Client: I have a 76-residue minibinder against a carboxymuconolactone decarboxylase-like domain-containing protein from Mycobacteriales.

The target, possibly one domain of the full protein, is: MPAQRVRIDKTTPQVYRKLIAVSAEVAAAAEAIGLSRSLVELVNLRCSQLNGCAYCMDLHAQLGRSAGLSTQQIDVIAGWRDAPDLFDDVEQAALEIAELVTELPAHDAADLAYDRATDILDTEQTSVLIWAAVTINAFNRMSIVSGYRPRPGRSPRKAAAPFAKDANG

The starting design is: DDENAVDKQLLKEALVELKAAKKAYKAAVKSGKESKKKVRKLRFNVAAAKKQVAFLIVRLFVNRDTGGDKFLPALN

Folding the sequences together gives this model.
């Protein structure tokens, strides 16, 4: 039987419940100041991508589409700086925040990223989006270290069959 | 069984919390006697409880099938 990772959300569920509550407070705070669900999901998805959390990317791509992110936005999110016509000013500022919080770049690069974001975002928007990025980073770490993986079968591969009939199996 | 049991119990607790939050908000609005600040806090509590339920529902269905997002509209 293959070794299993300790799933810390199952083993210490009361800690996990508090983390969920933090995420819920952030989402409610975003709604209260008029930040869209899609904007928060954009932050969730970009942070998850930067951390390499495939489980979180799968989850937040689904939530992002449900919240109004286009498939095209999701497909090209890693290249958002090269796709300015696909992300409006607020979305670009949110993506700056996601990268700033997740990567924690050197002081001068961090200051520039912060300034670009706050040229667009007011104080409450900045605070909520930073909290969203901080919170998803915690979930990313929980999921990766616990060994969570996306389930195959949700988008099965289609193109392998022609080479599979080559029957060297 | 035990993997889903924890998430199902958390969801059950979150649903109870949501029902209580909705009841408190509706009572405050109906009475007309609570401050605007108090009513706003109660409305915020409902929104937060809804987000908690939505997260747990999606997590349960992401682990089981591809249709997890079909429950999100029911929480609006």
């Amino acid at each position: 039987m293959p070794a299993q990772r300790v799933r810390i959300d199952k083993t210490t569920p009361q800690v996990y419940r508090k983390l969920i509550a933090v995420s819920a407070e952030v989402a409610a705070a975003a709604e209260a100041i008029g930040l869209s669900r899609s904007l928060v999901e954009l932050v969730n998805l970009r942070c998850s991508q930067l951390n390499g959390c495939a489980y979180c990317m799968d989850l937040h791509a689904q939530l992002g589409r449900s919240a109004g992110l286009s498939t095209q936005q999701i497909d090209v999110i890693a290249g958002w700086r090269d796709a300015p016509d696909l992300f409006d000013d607020v979305e670009q500022a949110a993506l700056e925040i996601a990268e700033l919080v997740t990567e924690l770049p050197a002081h001068d690069a961090a200051d520039l990223a912060y300034d670009r974001a706050t040229d667009i975002l007011d104080t409450e928007q900045t605070s909520v989006l930073i909290w969203a990025a901080v919170t998803i980073n915690a979930f990313n770490r929980m999921s990766i270290v616990s060994g969570y993986r996306p389930r195959p079968g949700r988008s099965p591969r289609k193109a392998a069959a022609p080479f599979a009939k080559d029957a060297n199996g | 069984d035990d993997e889903n049991a924890v998430d199902k119990q958390l969801l059950k607790e979150a649903l109870v919390e949501l029902k209580a939050a909705k009841k408190a908000y509706k009572a405050a609005v109906k009475s007309g006697k609570e401050s605007k600040k108090k009513v706003r806090k109660l409305r915020f509590n409902v929104a937060a409880a809804k987000k908690q339920v939505a997260f747990l529902i999606v997590r349960l269905f992401v682990n089981r099938d591809t249709g997890g997002d079909k429950f999100l509209p029911a929480l609006n």

How does it sit?

Consultant: The structures and binding effects here are all computed, with no experimental measurement behind them. The binder lays two helices against a mostly helical surface. Along the first, its Val6 and Leu10 rest on the target's Lys10, Tyr16 and Arg17, while its Asp7, Glu13 and Glu17 form salt bridges to that same patch. Along the second, its Phe44, Phe55 and Val58 cover largely nonpolar ground, including the target's Ala28, Ile20 and Leu63, and its Arg59 pairs with the target's Asp9. I compare each mutant with the parent sequence, meaning the best design so far.

Client: The binder's Ala48, in the second helix, just grazes the target's Ala24, Glu25 and Ala28. Could you help me understand how A48V affects recognition of the target?

Consultant: Recognition is predicted to suffer. The mutant has no reliable bound arrangement, so I can only infer that valine's branched side chain needs more room than this spot offers.

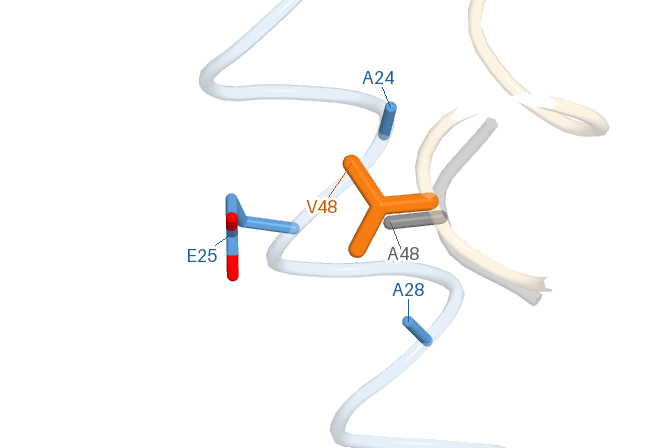
A48V beside the target's Ala24, Glu25 and Ala28, with the old side chain gray, the new one orange and target residues blue. Each close-up shows one of several predicted models, with close polar atoms joined by dashes; some don't hold up in repeat predictions, and the text doesn't count them.

Client: The binder's Val6, in the first helix, leans on the target's Lys10. Summarise the binding consequence of V6M.

Consultant: Greatly reduced binding, by prediction. Where the mutant would sit is uncertain. Methionine is also hydrophobic, but its long, flexible chain may fit less neatly than compact valine.

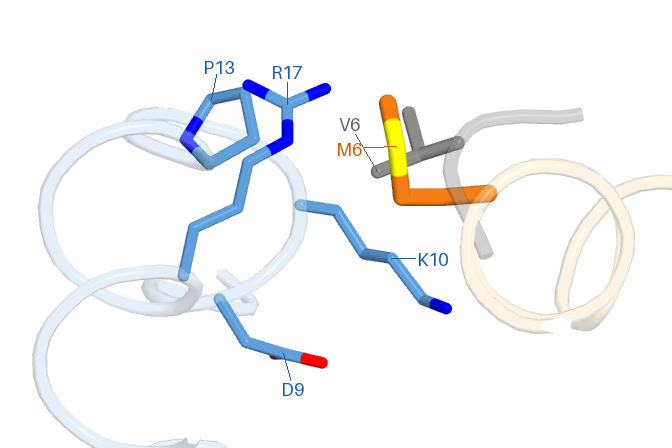
V6M with the target's Asp9, Lys10, Pro13 and Arg17.

Client: Back to the binder's Ala48 and its light touch around the target's Ala24. Quick sanity check on A48L: gain, loss, or wash?

Consultant: A large predicted loss, with no trustworthy placement on the target. Leucine is bigger than valine and fares worse, which suggests that the helices approach too closely here to admit extra bulk.

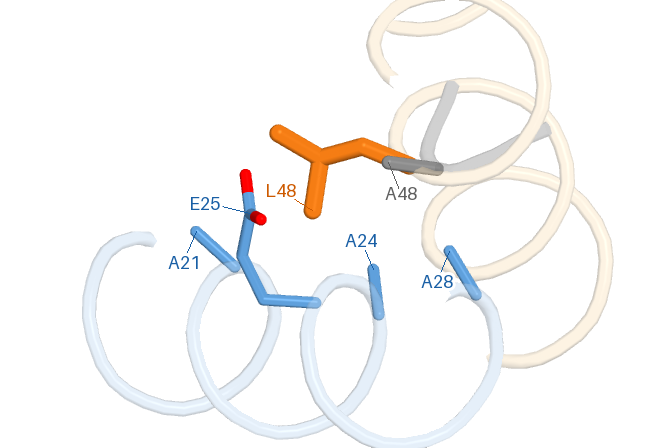
A48L laid onto the parent's pose, near the target's Ala21, Ala24, Glu25 and Ala28.

Client: Glu3, in the binder's opening loop, forms a salt bridge with the target's Arg7 and a backbone hydrogen bond with its Lys10. Gain, loss or no change from E3R?

Consultant: A loss is expected. The modelled complex is too uncertain to read contacts from, but reversing the charge presumably costs the attraction to this basic stretch.

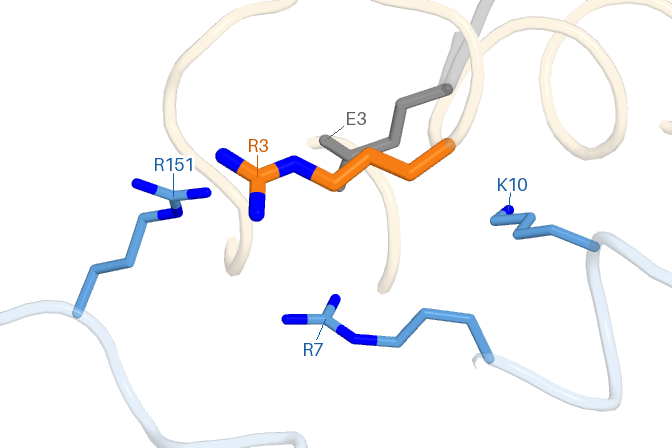
E3R with the target's Arg7, Lys10 and Arg151.

Client: Asp7, in the binder's first helix, pairs with the target's Lys10 but lies near its like-charged Asp9. Up, down, or flat: binding after D7N?

Consultant: Sharply down in the prediction, and the mutant finds no convincing position. Asparagine keeps roughly the shape while dropping the charge, so the attraction to lysine may outweigh any repulsion from aspartate.

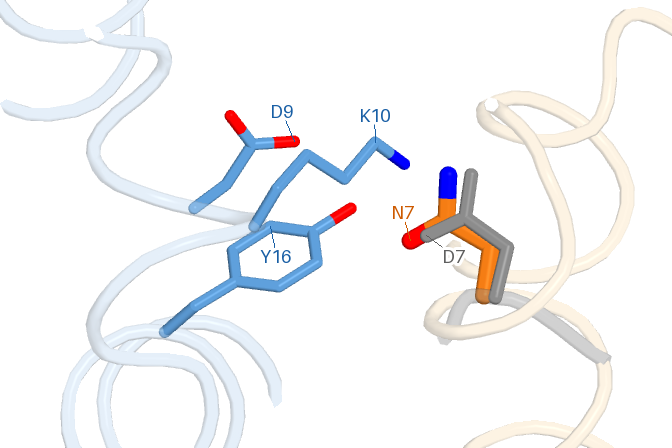
D7N laid onto the parent's pose, near the target's Asp9, Lys10 and Tyr16.

Client: Take the binder's Glu3 again, paired with the target's Arg7. Relative to the parent sequence, would E3Q be expected to raise or lower binding?

Consultant: Lower it, most likely, and by a lot. No dependable complex emerges. Both replacements remove the negative charge, which probably matters here, though nothing in the contacts explains why neutral glutamine fares worse than arginine.

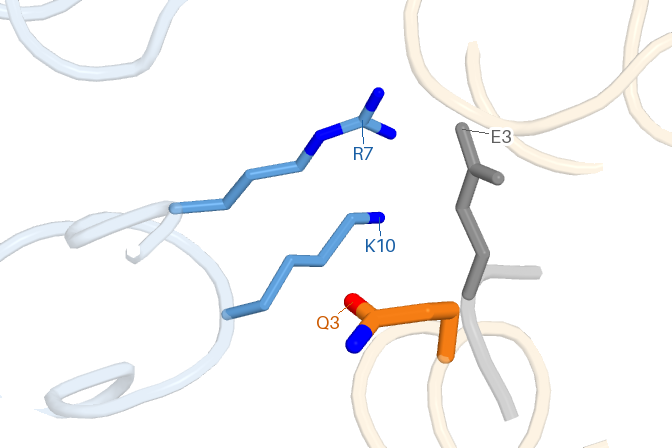
E3Q with the target's Arg7 and Lys10.

Client: Gln52, in the binder's second helix, lies against the target's Ile20. I wonder what Q52A does to recognition.

Consultant: Predicted recognition improves greatly, and Q52A joins the parent sequence. Alanine only brushes the target's Ile20 and Ala24. Elsewhere, the binder's Glu3 settles against the target's Lys10 and its Val6 against Pro13, while its Arg59 and Val62 lose packing on the target's Tyr16 and Leu59, respectively. My inference is that a small side chain lets the whole binder seat better.

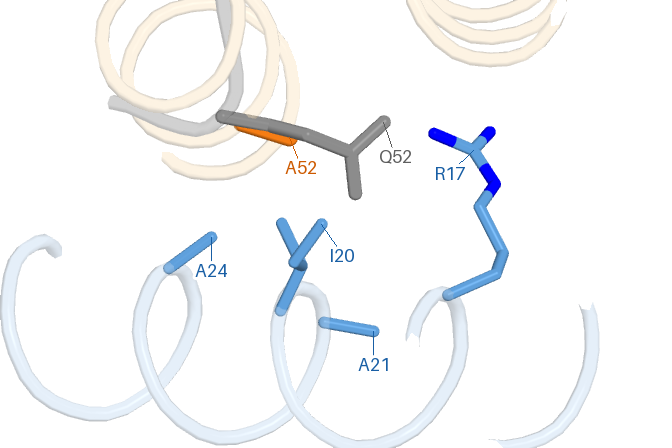
Q52A with the target's Arg17, Ile20, Ala21 and Ala24.

Client: Asn76, at the end of the binder's tail, touches the target's Ser66 and hydrogen-bonds to its backbone. A quick check on N76Y: gain, loss, or wash?

Consultant: A wash, as computed, so the parent keeps asparagine. Tyrosine lies against the target's Arg37 instead. The binder's Leu72 picks up the target's Leu63, while its Glu3 loses packing on Lys10. These exchanges may simply cancel.

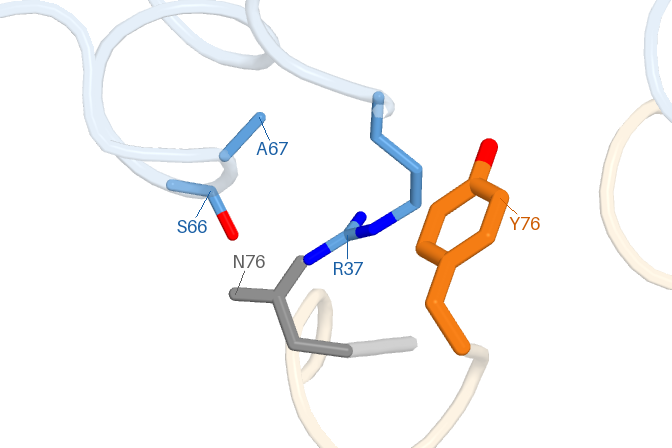
N76Y with the target's Arg37, Ser66 and Ala67.

Client: Leu10, in the binder's first helix, rests on the target's Tyr16 and Arg17. Gain, loss or no change from L10I?

Consultant: A predicted loss. Isoleucine keeps those partners and adds the target's Pro13, and the binder's Lys51 gains packing on the target's Glu31. However, the binder's Phe55 loses its contact with the target's Tyr16. Branching nearer the backbone may shift the fit enough to disturb that aromatic packing.

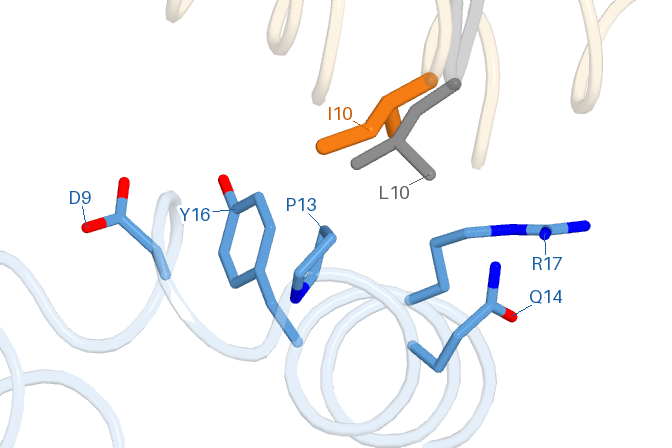
L10I with the target's Pro13, Tyr16 and Arg17 among its neighbours.

Client: The binder's Val6 now touches the target's Lys10 and Pro13. Is binding up, down, or flat after V6W?

Consultant: Far down, according to the prediction. Tryptophan keeps Pro13 but loses Lys10. Together with the methionine mutant, this suggests a site suited to a short hydrophobic side chain.

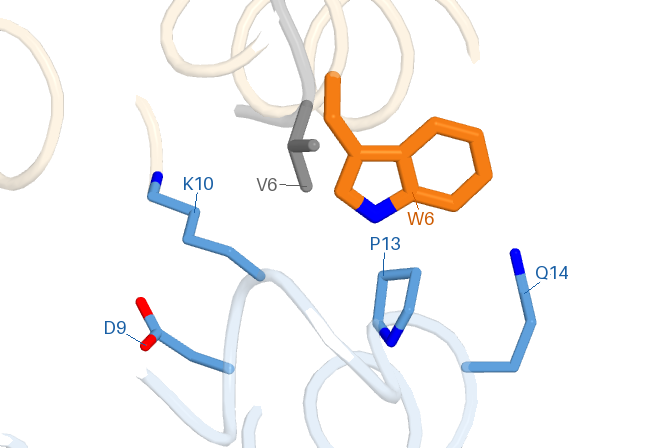
V6W with the target's Asp9, Lys10, Pro13 and Gln14.

Client: Leu56, in the binder's second helix, meets the target's Ile20. Would L56R be expected to raise or lower binding relative to the parent sequence?

Consultant: Lower it severely, most likely. The mutant cannot be placed with any assurance. Arginine would bring a charge against a nonpolar residue, close to the target's positive Arg17, and either could be costly.

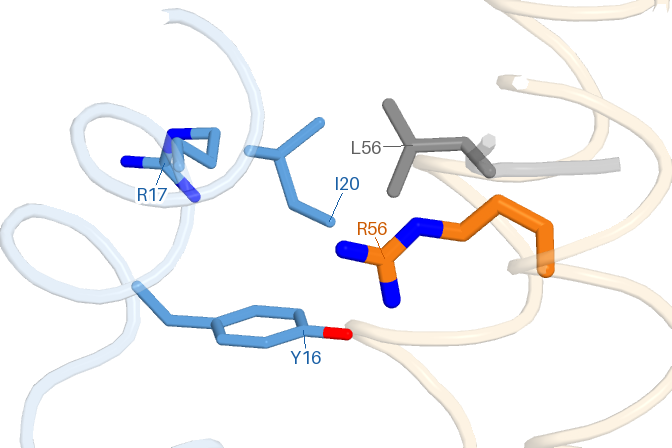
L56R with the target's Tyr16, Arg17 and Ile20.

Client: The binder's Ala52 skims the target's Ile20 and Ala24. Could you help me understand the effect of A52L on recognition?

Consultant: Modelled recognition suffers badly, so alanine stays. Leucine presses on Ile20, as glutamine does in the starting design, but the binder's Glu3 and Phe55 lose packing on the target's Lys10 and Tyr16, respectively. With both a polar and a nonpolar larger residue trailing alanine, size is the likely problem.

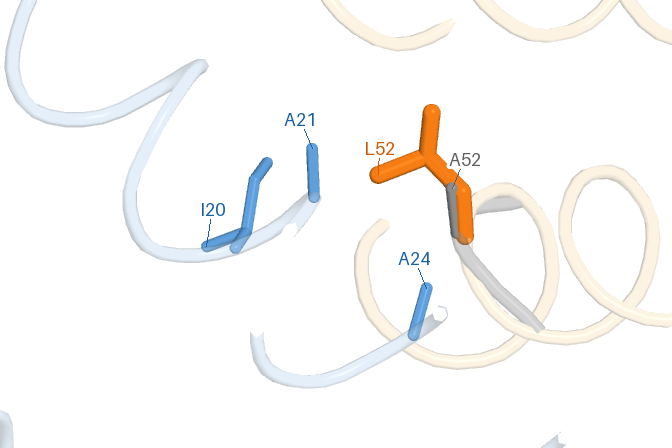
A52L with the target's Ile20, Ala21 and Ala24.

Client: Return to the binder's Asn76, hydrogen-bonded to the backbone of the target's Ser66. Summarise what N76Q means for binding.

Consultant: Essentially unaltered binding is predicted, and the parent stands. Glutamine gives up Ser66 and scarcely reaches the target's Arg37. Since tyrosine also sheds the hydrogen bond without apparent penalty, that bond probably contributes little.

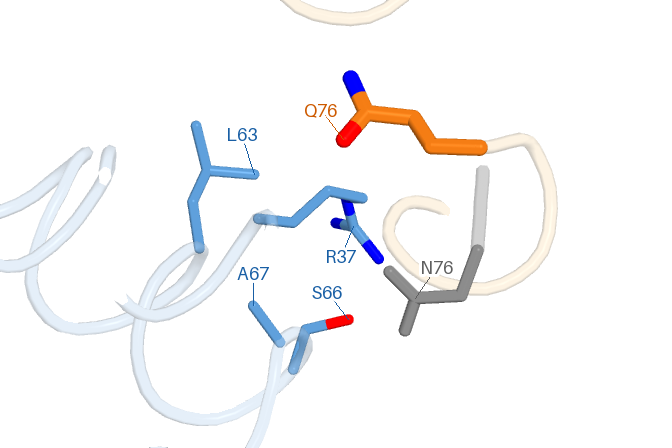
N76Q with the target's Arg37, Leu63, Ser66 and Ala67.

Client: Thr66, in the binder's third helix, has no lasting contact with the target. Sanity check on T66Y: gain, loss, or wash?

Consultant: A predicted wash, so it is not carried forward. Tyrosine just reaches the target's Arg154, and the binder's Leu72 gains contact with the target's Leu63. The position seems too peripheral for the ring to matter much.

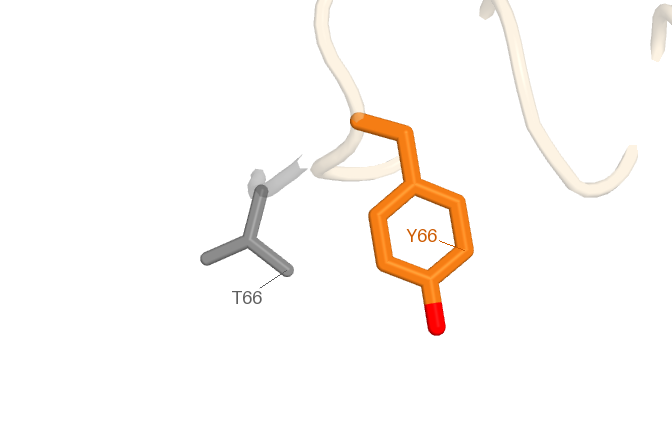
T66Y with the old binder laid onto the new pose and no target residue close enough to be drawn.

Client: Lys51, in the binder's second helix, lies across the target's Ala24 and Ala27 and forms a salt bridge with its Glu31. Gain, loss or no change from K51Y?

Consultant: A computed gain, and K51Y enters the parent sequence. Tyrosine gives up the salt bridge, keeps the alanines and adds the target's Ser23 and Arg37. The binder's Val6 and Asp7 now pack against the target's Tyr16, with Asp7 also hydrogen-bonding to it. Meanwhile, the binder's Glu3 and Leu56 lose packing, and its Glu17 loses the salt bridge to the target's Arg17. A flat, neutral ring plausibly covers these small residues better than lysine, and avoids placing a positive charge near Arg37.

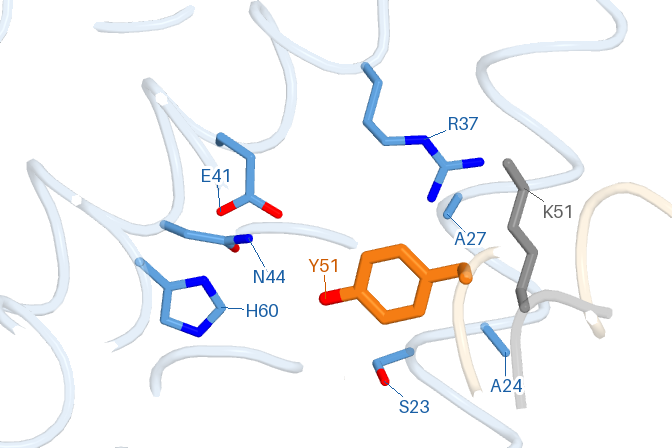
K51Y with target residues including Ser23, Ala24, Ala27 and Arg37.

Client: Arg64, in the loop after the binder's second helix, makes a backbone hydrogen bond with the target's Arg154. Up, down, or flat after R64G?

Consultant: Predicted binding goes up, so R64G is kept. Glycine makes only glancing contact with the target's Arg151. The target's Arg157 now packs with the binder's Phe61 and forms a salt bridge with its Asp69, while the binder's Asp7 and Val58 lose packing on the target's Tyr16 and Leu59, respectively. Removing a positive charge may ease the approach to this arginine-rich loop, or glycine's flexibility may help. This mutant cannot separate those explanations.

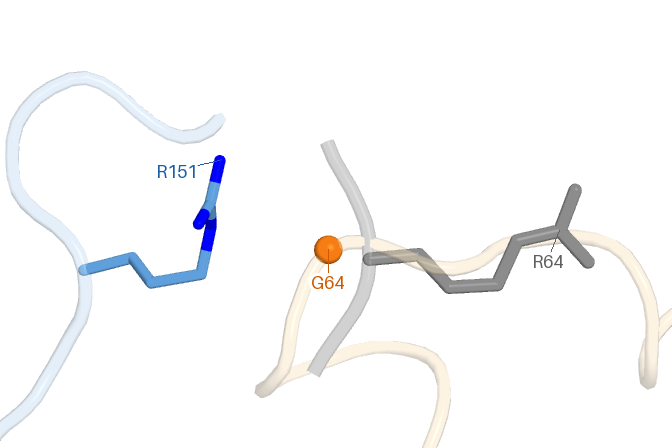
R64G with the target's Arg151.

Client: Which design ranks best overall?

Consultant: The one carrying Q52A, K51Y and R64G. It is predicted to bind far better than the start, and its interface is modelled with confidence.

Its sequence is: DDENAVDKQLLKEALVELKAAKKAYKAAVKSGKESKKKVRKLRFNVAAAKYAVAFLIVRLFVNGDTGGDKFLPALN

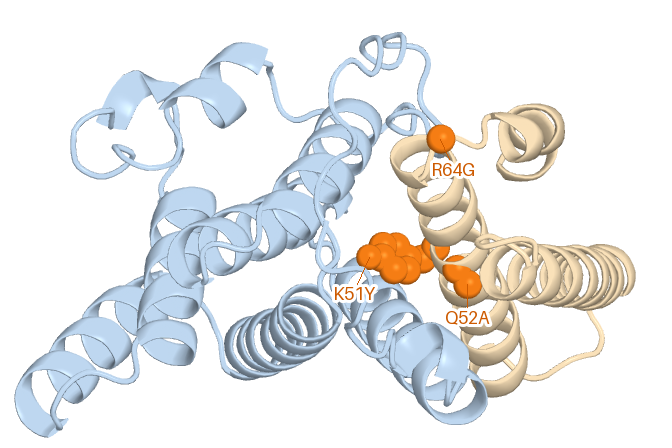
The whole final complex, with the target pale blue, the binder pale orange and the side chains that differ from the start as orange spheres.

Client: So what does this target want from a binder?

Consultant: The predictions favor a close-fitting second helix with broad, aromatic coverage. The binder's Phe44 and Tyr51 cover the alanine-rich target helix, its Phe55 meets the target's Ile20, Leu59 and Phe139, and its Val58 and Val62 extend the packing. Its Arg59 pairs with the target's Asp9 and, like its Asn63, hydrogen-bonds to Tyr55. Of these positions, only 51 is tested by mutation. Between the large side chains, binder positions 48 and 52 do best as alanine.

Toward the binder's amino terminus, they favor valine at 6, leucine at 10 and acidic residues at 3 and 7, although the starting salt bridges of those acids are absent from the final model. Near the target's arginine-rich loop, they favor glycine over arginine at binder position 64, with Phe61 and Asp69 making the contacts. Positions 66 and 76 appear tolerant of the changes tried. They argue against extra bulk at 6, 48 or 52, isoleucine at 10, arginine at 56, and removing the negative charge at 3 or 7.